The target is a bacterial DUF86 domain-containing protein.

Target sequence: MSKRNTKVLLNDIIFSIENIFSYTKNYDFLAFKNDRKTVDAVIRNLEIIGEASNKISADIKNDSEHIPWKQTV

Starting minibinder: DDDDKKRDKNKKFLKYAKNTARVADEQADEFKKLLDDDDDKKKKKKKRDPVAKKKSKKVSKPGEKRFNKLIDKLAEFKGLLYEYYILDD

Here is the predicted structure of the unmutated complex.
């Protein structure tokens, strides 16, 4: 059982969100678009967010399914 | 009982996480297209024909608005993650 795994995924998402904020904080959109290194970094962090969010969704759903919904009459 | 409340919270979080994953993937794809455009412009110094690409400002307007919306959604999701993370002691 990996409650620990969920916390790692949450941390990854938070860290990746903060990275995106940091990378874009002082940029307007035009400056951001022209900084290819920064755009690439944001893309990587967005992919991390998407992957980790999908894994967390699966983990949460799995926990809910372990609760006995079905009743044997 | 508390189990029903916890289940509702998890369902809301699941919806938010799925939506965030989808929006993040879509935005990553849009930014990858920006990188492809930059490769096309790699030999464009400054003396590119301005008539050929009148003003990128028009094309970047929807992208800027969409990006700003993403930033707002990420801020909301981060707040939700902190609530979930702190509650899951």
């Amino acid at each position: 059982m990996s409650k620990r795994n969920t916390k790692v995924l949450l941390n990854d998402i938070i860290f990746s969100i903060e990275n995106i904020f940091s990378y874009t904080k002082n940029y307007d959109f035009l400056a951001f678009k022209n900084d290819r290194k920064t755009v690439d970094a944001v893309i990587r962090n967005l992919e991390i967010i998407g992957e980790a969010s999908n894994k967390i969704s699966a983990d949460i759903k799995n926990d809910s399914e372990h609760i006995p919904w079905k009743q044997t009459v | 009982d508390d189990d029903d409340k916890k289940r509702d919270k998890n369902k809301k979080f699941l919806k938010y996480a799925k939506n965030t994953a989808r929006v993040a993937d879509e935005q990553a794809d849009e930014f990858k297209k920006l990188l492809d455009d930059d490769d096309d412009k790699k030999k464009k110094k400054k003396k590119r024909d301005p008539v050929a690409k009148k003003k990128s400002k028009k094309v970047s307007k929807p992208g800027e608005k969409r990006f700003n919306k993403l930033i707002d959604k990420l801020a909301e999701f981060k707040g939700l993650l902190y609530e979930y993370y702190i509650l899951d002691d």

All structures here are computed, and every binding effect is a prediction drawn from them, not a measurement.

Problem: Suppose the binder carried K32N and F77S. Would it be a poorer predicted binder?

Solution: Yes, a poorer one. Binder K32 lies against target I43 and forms a salt bridge with E47, while F77 touches target I13. The mutant cannot be placed reliably, so lost charge and hydrophobic bulk are only possible causes. The starting sequence remains the working design.

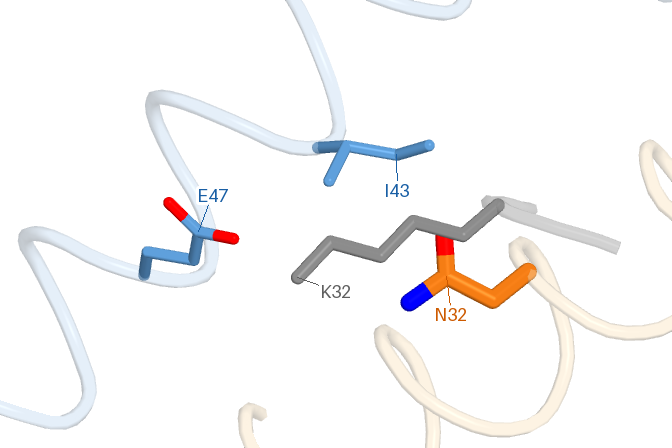
K32N beside target I43 and E47, with the old side chain gray, the new one orange and target residues blue. Each close-up shows one of several predicted models, with close polar atoms joined by dashes; a bond that most other predictions lack is treated as absent in the text.

Problem: Tell me if A24H, L70K and K78R together compromise predicted binding.

Solution: Yes, they do. Binder A24 and L70 both meet target L46, and K78 rests on target I17 while pairing with E18. No dependable bound structure emerges. Polar side chains may suit L46 poorly, but the swaps cannot be judged separately.

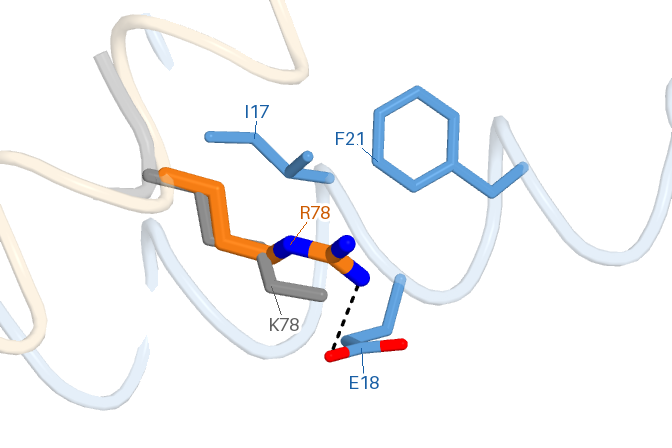
K78R with target I17, E18 and F21.

Problem: Is the L35F mutant predicted to improve on the working design?

Solution: Yes, greatly, and it becomes the working design. In the binder's loop, L35 touches target R36, V39 and I43. F35 gives up I43, keeps the other two and adds a hydrogen bond from its backbone to R36. The flat ring may fit better along the arginine.

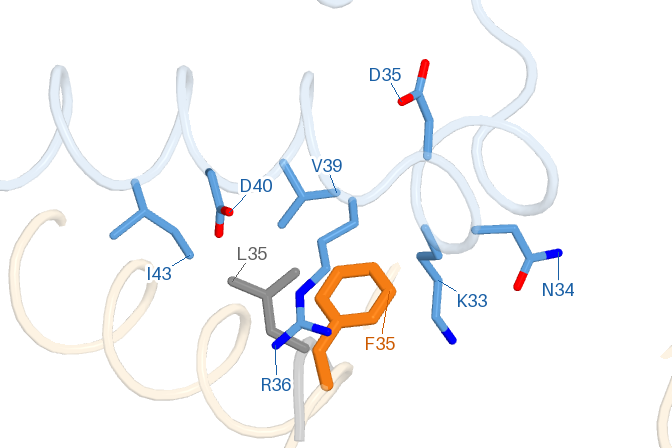
L35F among target residues including R36, V39 and I43.

Problem: Tighter or looser predicted binding after F67M, F77L and K78L?

Solution: Much looser. On the binder's second helix, F67 contacts target T24 and F29, F77 contacts I13, and K78 contacts I17 and E18. The mutant's placement is uncertain. It lacks two rings and the charge that pairs with E18, any of which could matter.

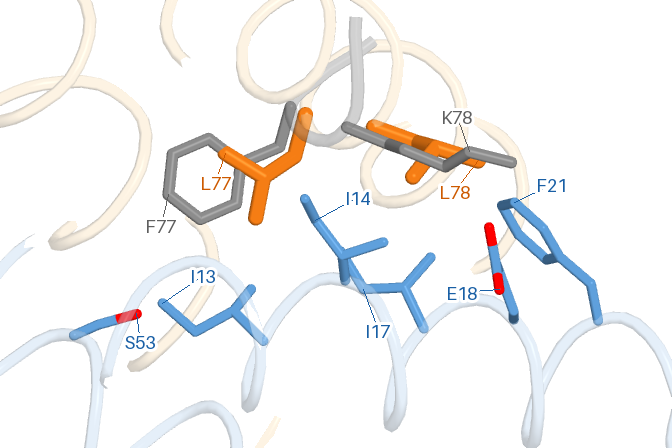
K78L and F77L near target I13, I17 and E18.

Problem: True or false: the K32V mutant is expected to outperform the working design.

Solution: False, it is expected to underperform. Valine at this first-helix position hardly reaches target I43 and cannot form a salt bridge with E47. As the only swap, it suggests that lysine's length, charge or both are useful here.

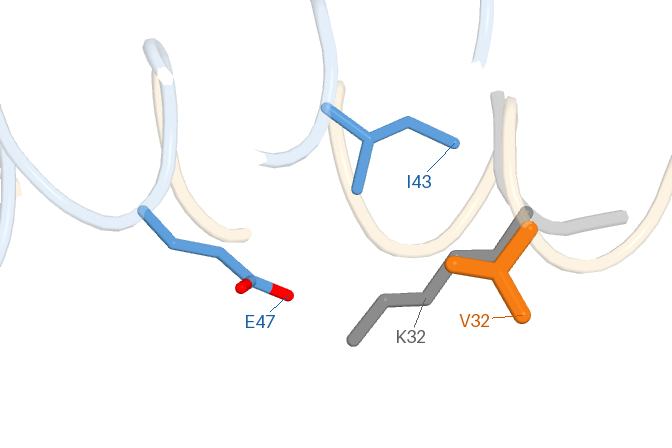
K32V beside target I43 and E47.

Problem: Would you keep or drop the mutant with S60D and D88L?

Solution: Keep it; predicted binding improves, and both swaps carry forward. Neither old residue has a steady partner in the working design. D60, in the loop, now forms a salt bridge with target K33, while L88, ending the second helix, lies against target T6 and K7. Binder D89 also pairs with K7, and Y84 gains target L10 and I60. Either swap could be responsible.

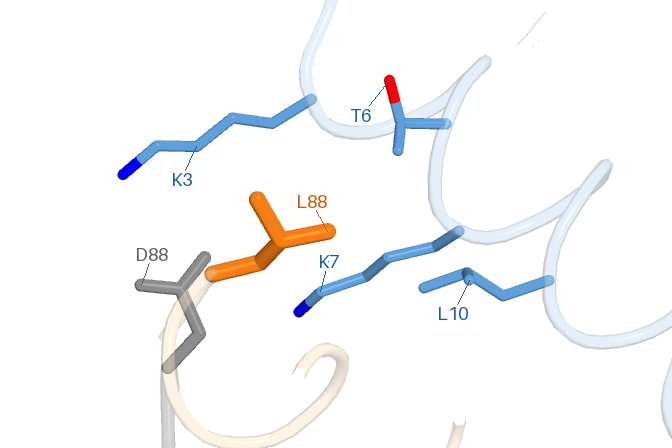
D88L with target K3, T6, K7 and L10.

Problem: Suppose F31L and Y84L were present. Would predicted binding be poorer?

Solution: No, about as good as before, and the working design stays. Binder F31 touches target F29, F32, V39, V42, I43 and L46, whereas L31 retains only F32 and I43. Binder L84 keeps target L10 but loses I60. Although binder F67 and L88 gain partners, the contacts do not readily explain the tie.

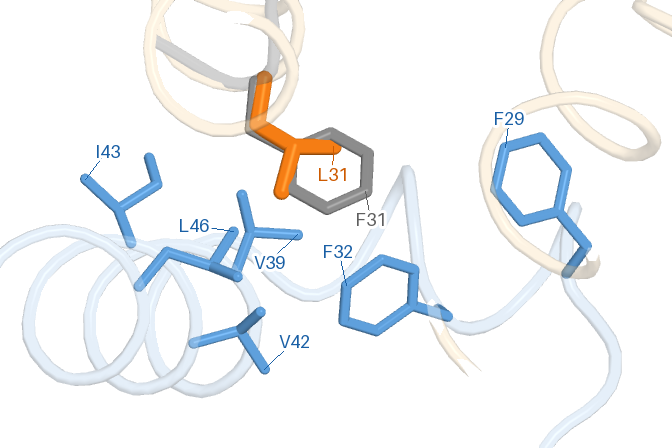
F31L amid target F29, F32, V39, V42, I43 and L46.

Problem: Tell me if F67Y compromises modeled binding.

Solution: Yes, it does. Binder Y67 keeps target T24 and F29, adds D28 and F32, and hydrogen-bonds to the backbone of Y27. However, binder F31 loses target F29 and V39, and binder D60 loses its salt bridge. Accommodating the hydroxyl may cost more elsewhere than it gains locally.

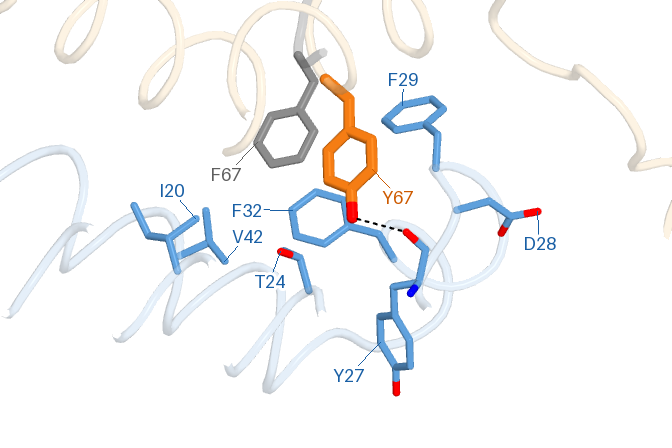
F67Y near target T24, Y27, D28, F29 and F32.

Problem: Is the mutant with L14K, K18G and D25S a predicted improvement?

Solution: No, it is roughly equal and is not adopted. On the first helix, L14 touches target S57, while K14 meets I60 and K61. Binder G18 only grazes S57, where K18 rested, and position 25 has little contact before or after. Gains and losses may cancel.

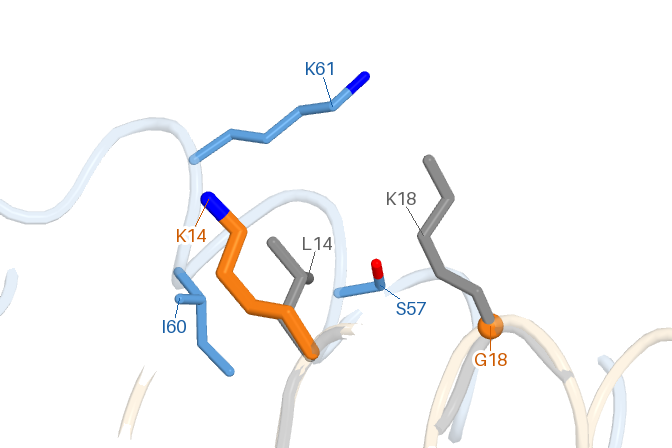
L14K and K18G beside target S57, I60 and K61.

Problem: Tighter or looser predicted binding after Y85S?

Solution: Neither, really, so Y85 stays. Late in the second helix, its ring lies against target K7 and L10, which serine merely brushes. That packing appears dispensable.

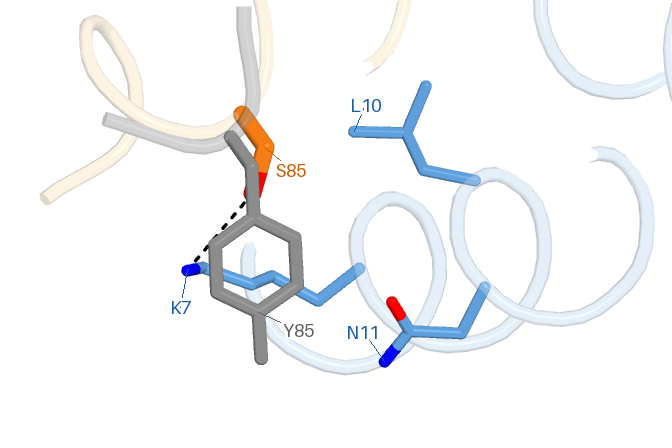
Y85S with target K7, L10 and N11.

Problem: True or false: the mutant with R7Q, A28G and F35M would outperform the working design.

Solution: False, it is predicted to underperform. Binder position 7 has no steady contact either way, and G28 nearly loses alanine's contact with target L46. M35 keeps target V39 but trades R36 for F29, F32 and K33. Binder Q27 also leaves L46. Glycine may loosen the first helix, or the loop may miss its ring.

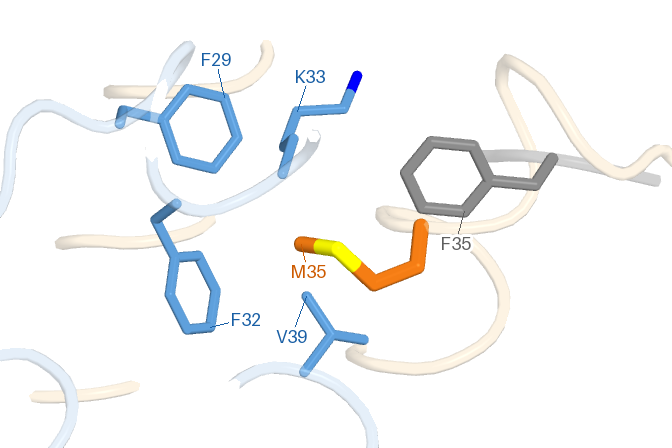
F35M with target F29, F32, K33 and V39, the old binder overlaid on the new pose.

Problem: Would you keep or drop the mutant with R7K and Y85W?

Solution: Either way; predicted binding holds about level, and the working design is unchanged. Binder position 7 still lacks a steady partner. W85 keeps target K7 and L10 and adds N11, again suggesting that size matters little here.

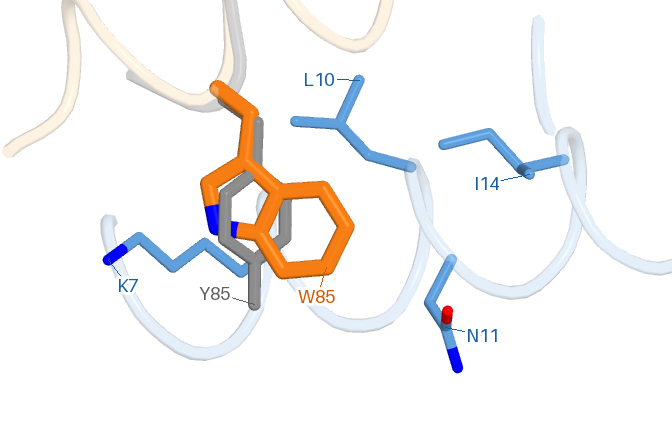
Y85W beside target K7, L10, N11 and I14.

Problem: Suppose L14K, D38Y and L81V were present. Would the result be a poorer predicted binder?

Solution: No, a better one, and all three carry forward. Binder K14 keeps leucine's contact with target S57, adds hydrogen bonds to it and reaches I60. In the loop, where D38 had no steady partner, Y38 lies against target D40 and I43 and hydrogen-bonds to D40. V81 keeps target I13 and I14 and adds L10. Binder K9 and N10 also engage target W69. Replacing a negative charge near D40 plausibly helps, but no swap is isolated.

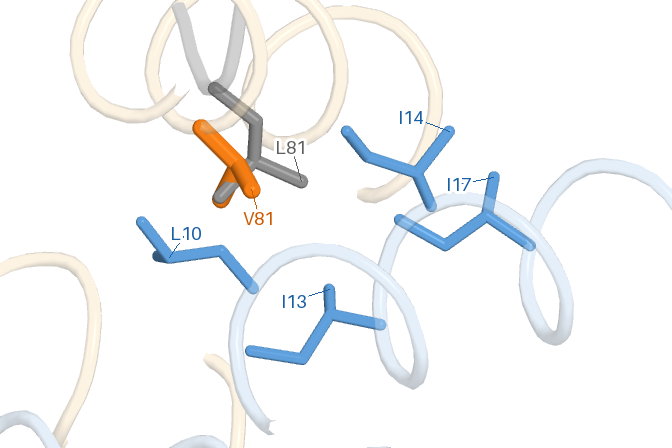
L81V with target L10, I13, I14 and I17.

Problem: Tell me if K14L with F67T compromises predicted binding.

Solution: Yes, it does. Binder L14 still touches target S57 and I60 but loses the hydrogen bonds. The smaller T67 retains target F29 without T24, and binder K9 and N10 lose their contacts with target W69. Either swap could contribute.

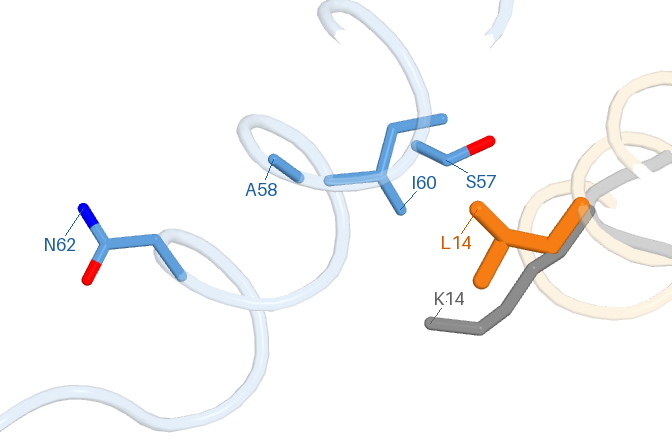
K14L near target S57, A58, I60 and N62.

Problem: Is F67Y alone predicted to improve on the present working design?

Solution: No, it is a large step backward. Binder Y67 again adds target D28, F32 and a hydrogen bond to the Y27 backbone. Meanwhile binder K9, N10 and F13 lose contacts with target W69, suggesting that the hydroxyl disturbs how the whole binder sits.

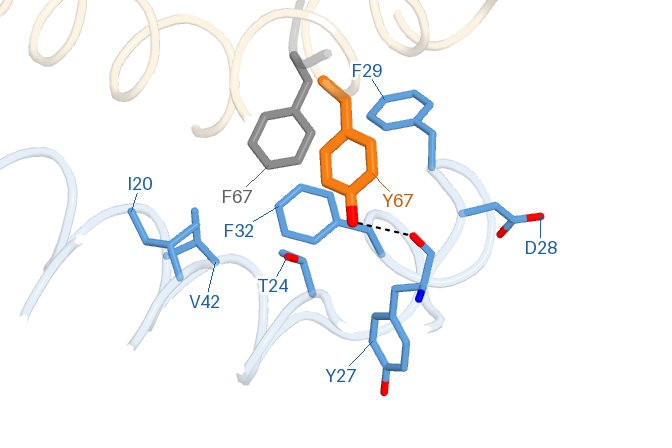
F67Y among target T24, Y27, D28, F29 and F32.

Problem: Tighter or looser predicted binding after F67Y, K78L and D89N?

Solution: Much looser. Binder Y67 adds target F32, but L78 loses the salt bridge to target E18, and N89 loses the one to target K7. The binder shifts, and its K9 and N10 contacts with target W69 disappear. F67Y alone already fares badly, so the cost of removing the charges is unclear.

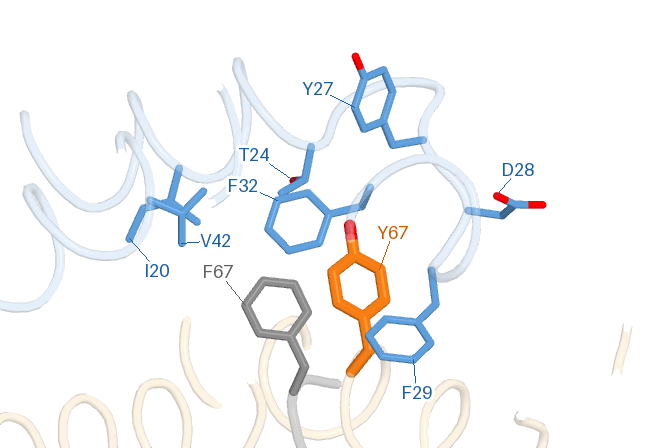
F67Y with target residues including T24, F29 and F32.

The best design overall carries L14K, L35F, D38Y, S60D, L81V and D88L, and is predicted to bind far better than the start.

Final sequence: DDDDKKRDKNKKFKKYAKNTARVADEQADEFKKLFDDYDDKKKKKKKRDPVAKKKSKKVDKPGEKRFNKLIDKLAEFKGLVYEYYILLD

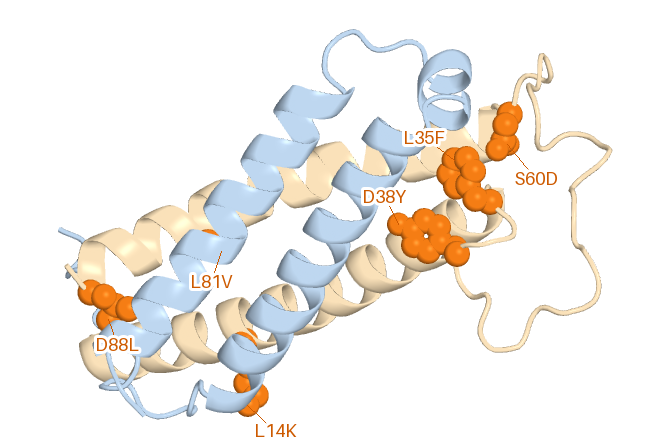
The final complex, with the target pale blue, the binder pale orange and side chains that differ from the start as orange spheres.

The predictions favor two helices covering the target's hydrophobic surface. On the first, binder F13 meets target I56, I60, I67 and W69, small A24 and A28 sit against L46, and F31 covers the patch around I43. On the second, F67 meets target T24 and F29, while L74, F77 and V81 follow the strip from F21 to L10.

Single swaps give the firmest guidance: they favor phenylalanine at binder position 35, lysine at 32 opposite target E47, and phenylalanine over tyrosine at 67. Grouped swaps more tentatively support binder K14 by target S57, Y38 by D40, D60 by K33, and nonpolar V81 and L88. Binder position 85 accepts small or large side chains, and 31 and 84 tolerate leucine together.

The predictions argue most clearly against tyrosine at 67, despite its added contacts. Every mutant replacing binder F67, F77 or K78 fares worse, as do those placing polar residues or glycine against target L46, though apart from F67Y these swaps are tested only in combination.